Q: The target is deoxyribose-phosphate aldolase from Methanocella arvoryzae.

Its sequence is: MENRDIARLIDHTLLRPDATQEDIEKLCAEAVEYGFASVCTATCWTSFVREYLDAHNSPVKVCSVVGFPFGSALTDAKREETWDAVEYGADEIDMVINVGYLRSGMLDLFEKDIRTVVKVSGSAAVKVIIETCYLTDEQKVLAARTAKKCGAAFVKTSTGYGPSGARLEDVRLIREAVPDILIKASGGIRTYEQAKAFTEAGASRIGTSSGIAIVTGARGESSY

The starting minibinder is: VEMTPLEARNEEHFAKFAEAYKGSTDPEELKTVAYYRWRRNKRLRGENQYDVEEFERLYRASQ

Modelled complex:
């Protein structure tokens, strides 16, 4: 895989709570220049990102996070946030599971939370962030299977705000347990070698704020 | 008046959303569809404000 080929798998991400419109505009410009898969932001920026990409006739997707990063927002709040994000132009929705419901064994509420978001997303693809750092392997499998059952397009490993991020073992575990779901690896992926390893493990998308470094840093420096 | 590209996308998304609930007999699901249809219809008329109490009155009247 050439460095440029991996750009098409990158969700170019800025989720810092202090991000300004100028920061988001730069993010969009970078995604257009490098041909990244998407621009991934909080829902308050969805309309701005949609307008920017359309003004540039860009095929880059608009990805918006929902219930992010804690996942503990009410299901009805996630539903409304999802609806609004799609209405303002999101192509993809990255929702965070309710980790507390899963860890409490409240599986009906856990599933309803995911299903509610998927059902209001329309044509937008849903990625379900399971936040692997808080889960046992058994819980990771259950969450991934529930996401698939609910109609999610992807399972996404991590918010990037937990104690740890993406792990190769977790990507392999999810792929084995749910072979027909797509996987987004996110959290702590900063180099071409890391991103390539995650794609080889089974990830179809890479969530990172280091997209430029990943694409450019590997073009002649792979010998390091 | 031509639909903007975003309005056209939103009609596609609404159609997929409504199809996902097709055949439901769950009163909560039916009310959810009615709510977003009402909200969509207001937006198509150029109205950006909605009052949940207005929806509730209209919905009860339609039952």

A: The complexes discussed here are computed models, so every binding outcome is a prediction rather than a measurement.

Q: In the binder's first helix, Glu12 just grazes the target's Ser123. Is the E12R mutant predicted to be a stronger binder than the starting design?

A: No, equivalent. Arg12 also only brushes Ser123, so the charge at this peripheral position probably matters little. Glu12 stays.

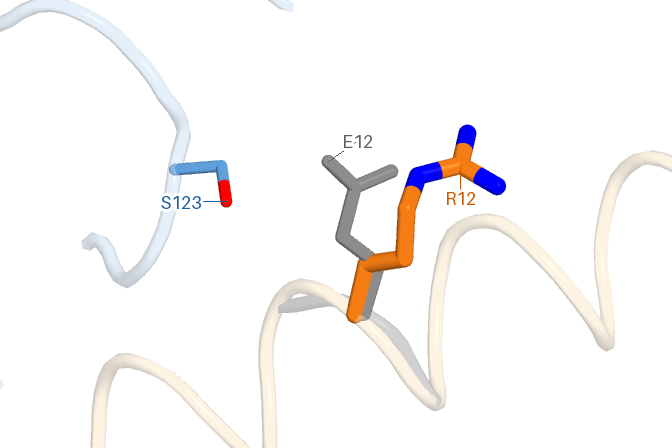
E12R is shown beside target Ser123, with the old side chain in gray, the new one in orange and the target in blue. Here and below, any dashes link polar atoms that lie close in one sampled model; only those that persist from model to model count as bonds in the text.

Q: Phe17, in the same helix, rests against the target's Trp83 and Val120. Would F17N be expected to bind any differently from the best design so far?

A: Yes, more weakly. The mutant has no reliable modelled placement, so its contacts are unknown. A small, polar asparagine likely cannot cover this hydrophobic patch as the ring does.

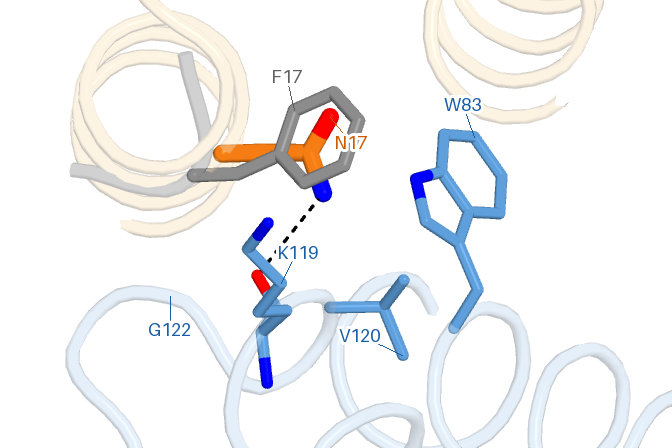
F17N is shown with target Trp83, Lys119, Val120 and Gly122.

Q: In the binder's second helix, Tyr36 hydrogen-bonds to the target's Arg79 and Glu80 and lies against both, as well as Trp83. Which better describes Y36F, a stronger binder or a weaker one?

A: Neither; it is predicted to bind equivalently. Phe36 loses the hydrogen bonds but keeps the packing and also reaches target Val120. That suggests the ring matters more than the hydroxyl. With no gain, Tyr36 stays.

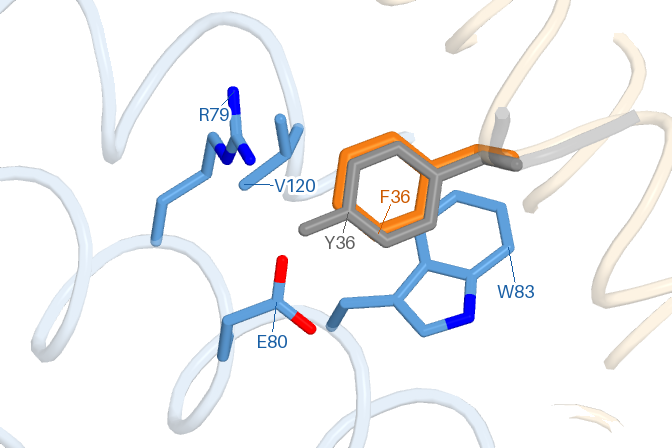
Y36F appears among target Arg79, Glu80, Trp83 and Val120.

Q: A turn along that helix, Arg39 forms salt bridges with the target's Glu80, Asp84 and Glu87. Is R39H an improvement or a regression?

A: A regression in predicted binding, and the complex is too uncertain to describe. Histidine is shorter and mostly uncharged, so it probably cannot span this acidic cluster or complement its charge.

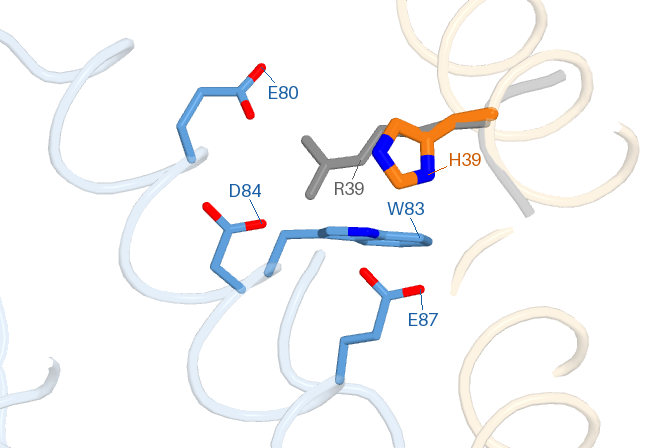
R39H is drawn with target Glu80, Trp83, Asp84 and Glu87.

Q: Y36I puts a branched aliphatic side chain where the binder's tyrosine meets target Arg79, Glu80 and Trp83. Is this mutant a stronger binder than the best design so far?

A: No, it is predicted to be weaker, and no dependable pose emerges. Since phenylalanine is tolerated, hydrophobicity alone seems insufficient; the reach and flat face of a ring may be needed.

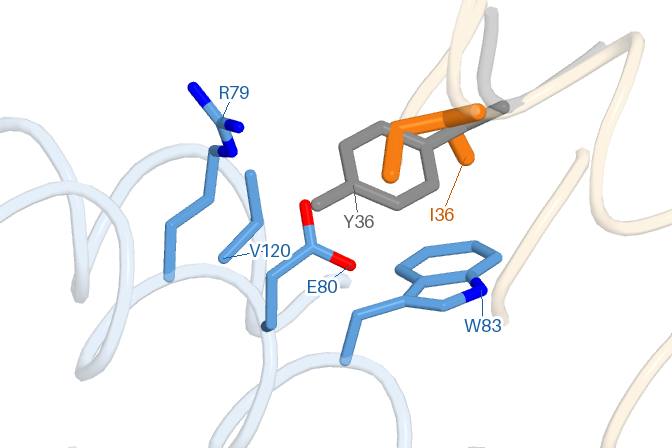
Y36I is shown with target Arg79, Glu80, Trp83 and Val120.

Q: Arg43, in the binder's second helix, leans on target Glu87 and forms a salt bridge with it. Would R43E change the binding?

A: No, predicted binding is essentially the same. Glu43 sits near the like charge of Glu87, and binder Tyr36 stops packing against target Glu80. However, binder His13 gains packing and a hydrogen bond with Glu87, plus a hydrogen bond to the backbone of target Val120. These shifts may offset one another. Arg43 stays.

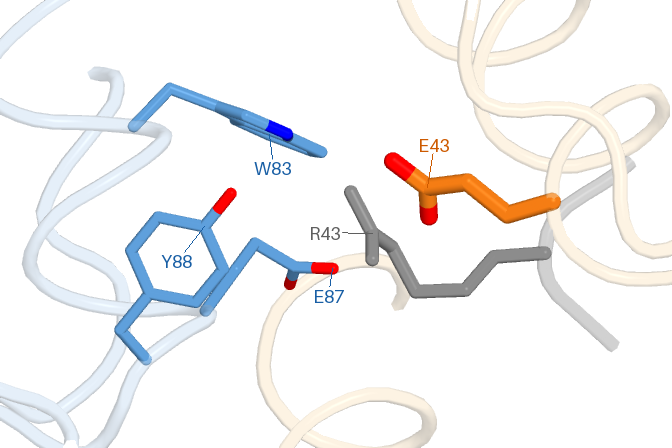
R43E appears beside target Trp83, Glu87 and Tyr88.

Q: Phe14, in the binder's first helix, sits against target Trp83. Does F14D make a stronger binder or a weaker one?

A: Neither; the two are computed to bind equivalently. Asp14 makes no lasting target contact. Elsewhere, binder Arg9 gains a salt bridge to target Asp54, and binder Glu12 and His13 add contacts with target Ser123. Meanwhile, Arg9 loses its hydrogen bond to target Gly89, binder Asn10 its packing against target Glu87, and binder Glu28 its salt bridge to target Lys112. The interface seems to adjust to losing this ring, though without benefit.

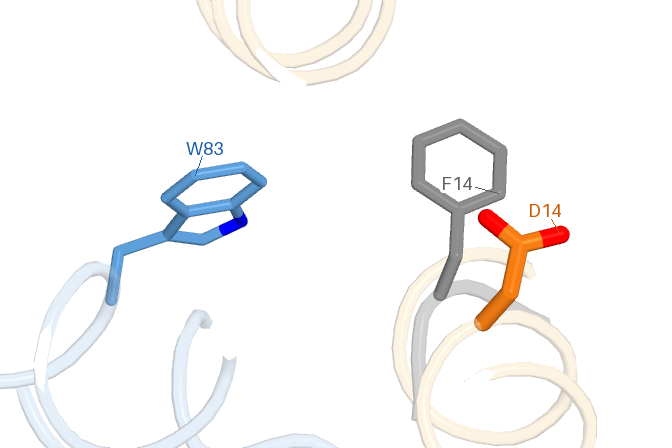
F14D is drawn next to target Trp83.

Q: Glu29, in the binder's second helix, makes a salt bridge with target Lys119. In terms of binding, is E29Q an improvement or a regression?

A: A predicted regression, with the binder's placement left uncertain. Glutamine has nearly the same shape but no charge, which points to the salt bridge as the useful feature.

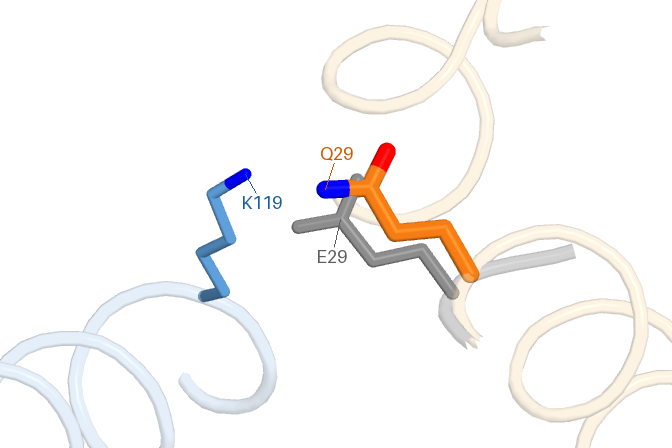
E29Q is shown beside target Lys119.

Q: Asp51 lies in a binder loop and has no persistent contact with the target. Is D51N a stronger binder than the best design so far?

A: No, it is predicted to be equivalent. Asn51 does not engage the target either, which is probably why removing the charge has little effect.

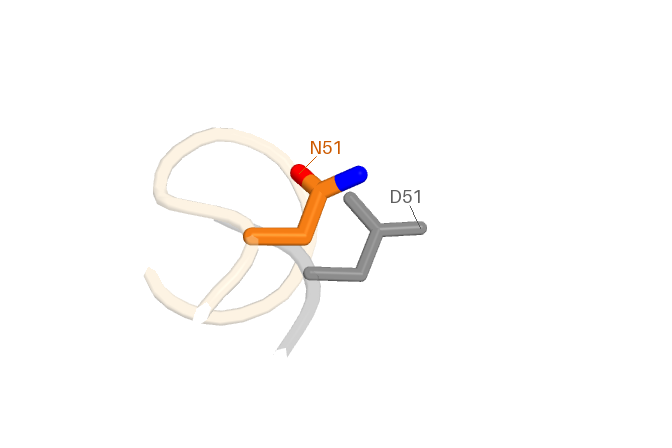
D51N is shown with no target residue near enough to draw.

Q: Asn10, in the binder's first helix, touches target Glu87 and hydrogen-bonds to its backbone. Would N10K bind any differently?

A: No, essentially no differently in the predictions. Lys10 keeps the packing but loses the hydrogen bond, and forms no salt bridge despite its charge. Binder His13 gains a hydrogen bond to the backbone of target Val120, while binder Arg9 loses its bond to target Gly89 and binder Arg43 its packing against Glu87. The trade appears roughly even.

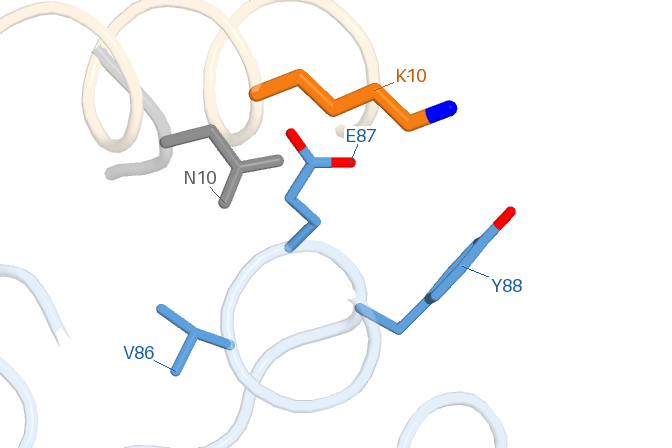
N10K appears with target Val86, Glu87 and Tyr88.

Q: Tyr50, in a binder loop, has no stable hold on the target. Is Y50F better described as a stronger binder or a weaker one?

A: Neither; its modelled binding is equivalent. Phe50 also lacks a steady partner, so the hydroxyl seems dispensable.

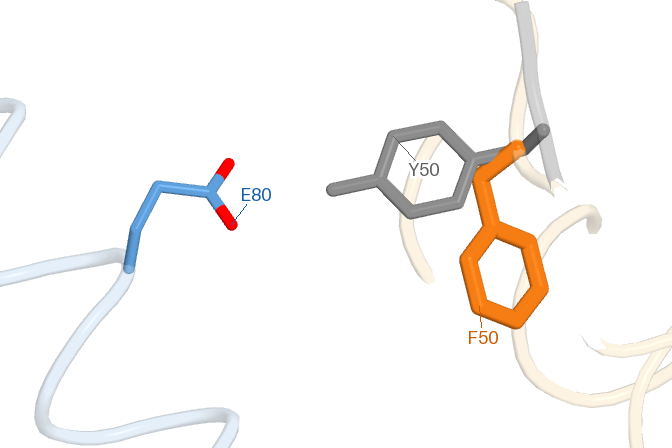
Y50F is drawn with target Glu80.

Q: Y36E replaces the binder's ring against target Arg79, Glu80 and Trp83 with an acidic side chain. Is that an improvement or a regression?

A: A large regression in predicted binding, with no trustworthy bound arrangement. Glutamate likely both forfeits the aromatic packing and brings negative charge close to Glu80, which could explain why it fares worse than isoleucine.

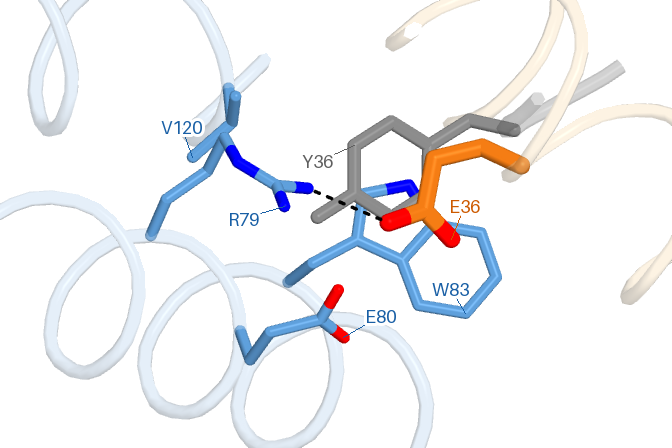
Y36E is shown among target Arg79, Glu80, Trp83 and Val120.

Q: Lys42 is in the binder's second helix but makes no consistent target contact. Is K42R a stronger binder?

A: No, the prediction is equivalent. Arg42 keeps the charge and likewise finds no regular partner, so the interface probably changes little.

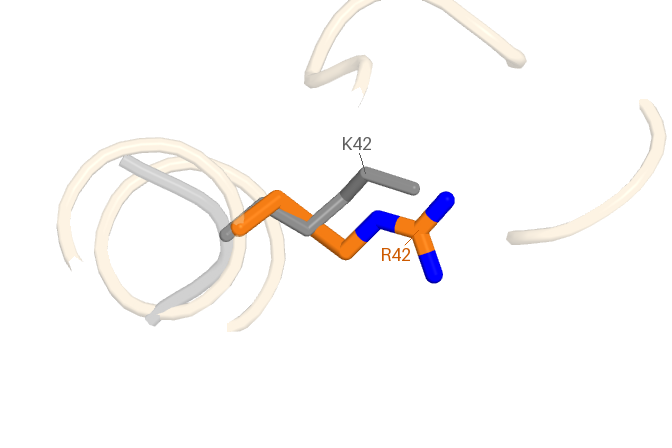
K42R is shown without target residues, as none is close enough.

Q: Y36W puts a larger ring where binder Tyr36 contacts target Arg79, Glu80 and Trp83. Would it bind any differently from the best design so far?

A: Yes, it is expected to bind more weakly, and its pose is unresolved. Tryptophan may be too bulky. Taken together, the substitutions here suggest a site suited to a single six-membered aromatic ring.

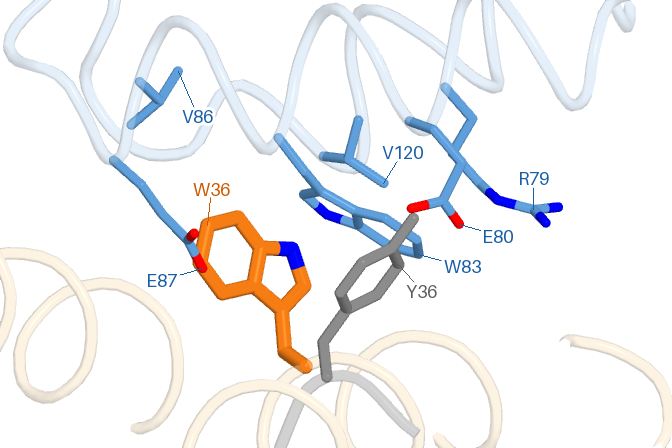
Y36W appears with target Arg79, Glu80, Trp83, Val86, Glu87 and Val120.

Q: N10Q lengthens binder Asn10, which rests on target Glu87 and bonds to its backbone, by a methylene group. Is this an improvement or a regression?

A: A large improvement in predicted binding, and it becomes the best design so far. Gln10 keeps both interactions. Binder His13 gains packing and a hydrogen bond with Glu87, and a hydrogen bond to the backbone of target Val120. Binder Arg9 loses its bond to target Gly89, and binder Arg43 its packing against Glu87.

The longer amide may let the helix settle differently while preserving the backbone bond that lysine loses. Still, R43E brings the same His13 contacts without a gain, so the contacts do not fully explain the result.

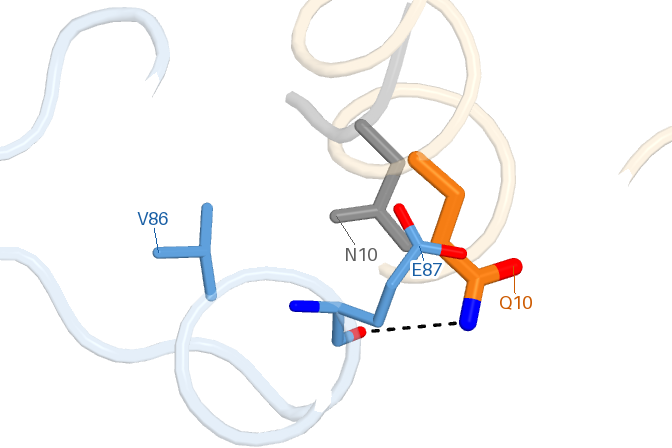
N10Q is drawn beside target Val86 and Glu87.

Q: Ala18, in the binder's first helix, has no sustained target contact. Does adding A18L to the N10Q design give a stronger binder or a weaker one?

A: A stronger binder by prediction, and the substitution is kept. Leu18 has no sustained target contact either, so the contacts do not explain this. It might improve packing within the binder, but that is conjecture.

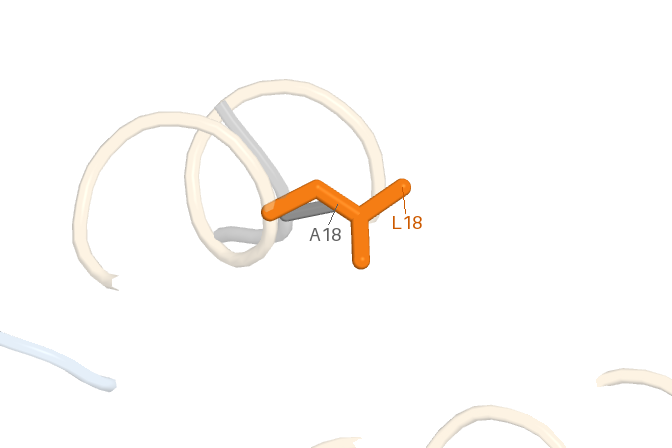
A18L is shown with no target residue within drawing range.

Q: Which design is best overall?

A: The one carrying N10Q and A18L. It is predicted to bind far better than the starting design, and its interface is modelled with confidence.

Its sequence is: VEMTPLEARQEEHFAKFLEAYKGSTDPEELKTVAYYRWRRNKRLRGENQYDVEEFERLYRASQ

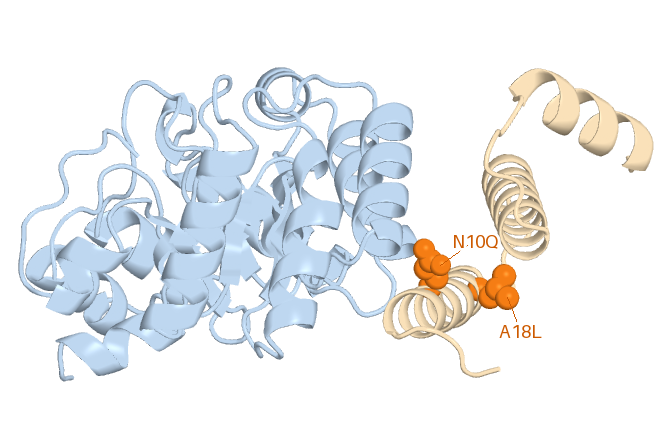
The whole final complex shows the target in pale blue and the binder in pale orange, with the N10Q and A18L side chains as orange spheres.

Q: What does this target want from a binder?

A: The predictions favor aromatic rings around the target's Trp83 and Val120: phenylalanine at binder position 17, and tyrosine or phenylalanine at 36. They also favor complementary charges nearby, with binder Arg39 facing target Glu80 and Asp84, and binder Glu29 facing target Lys119. Glutamine is preferred at binder position 10, bonding to the backbone of target Glu87, and leucine at 18 appears to help indirectly.

They argue against asparagine at binder position 17, against isoleucine, tryptophan and especially glutamate at 36, and against giving up the charge at 29 or 39. Binder positions 12, 14, 42, 43, 50 and 51 tolerate the substitutions tried, with no predicted gain.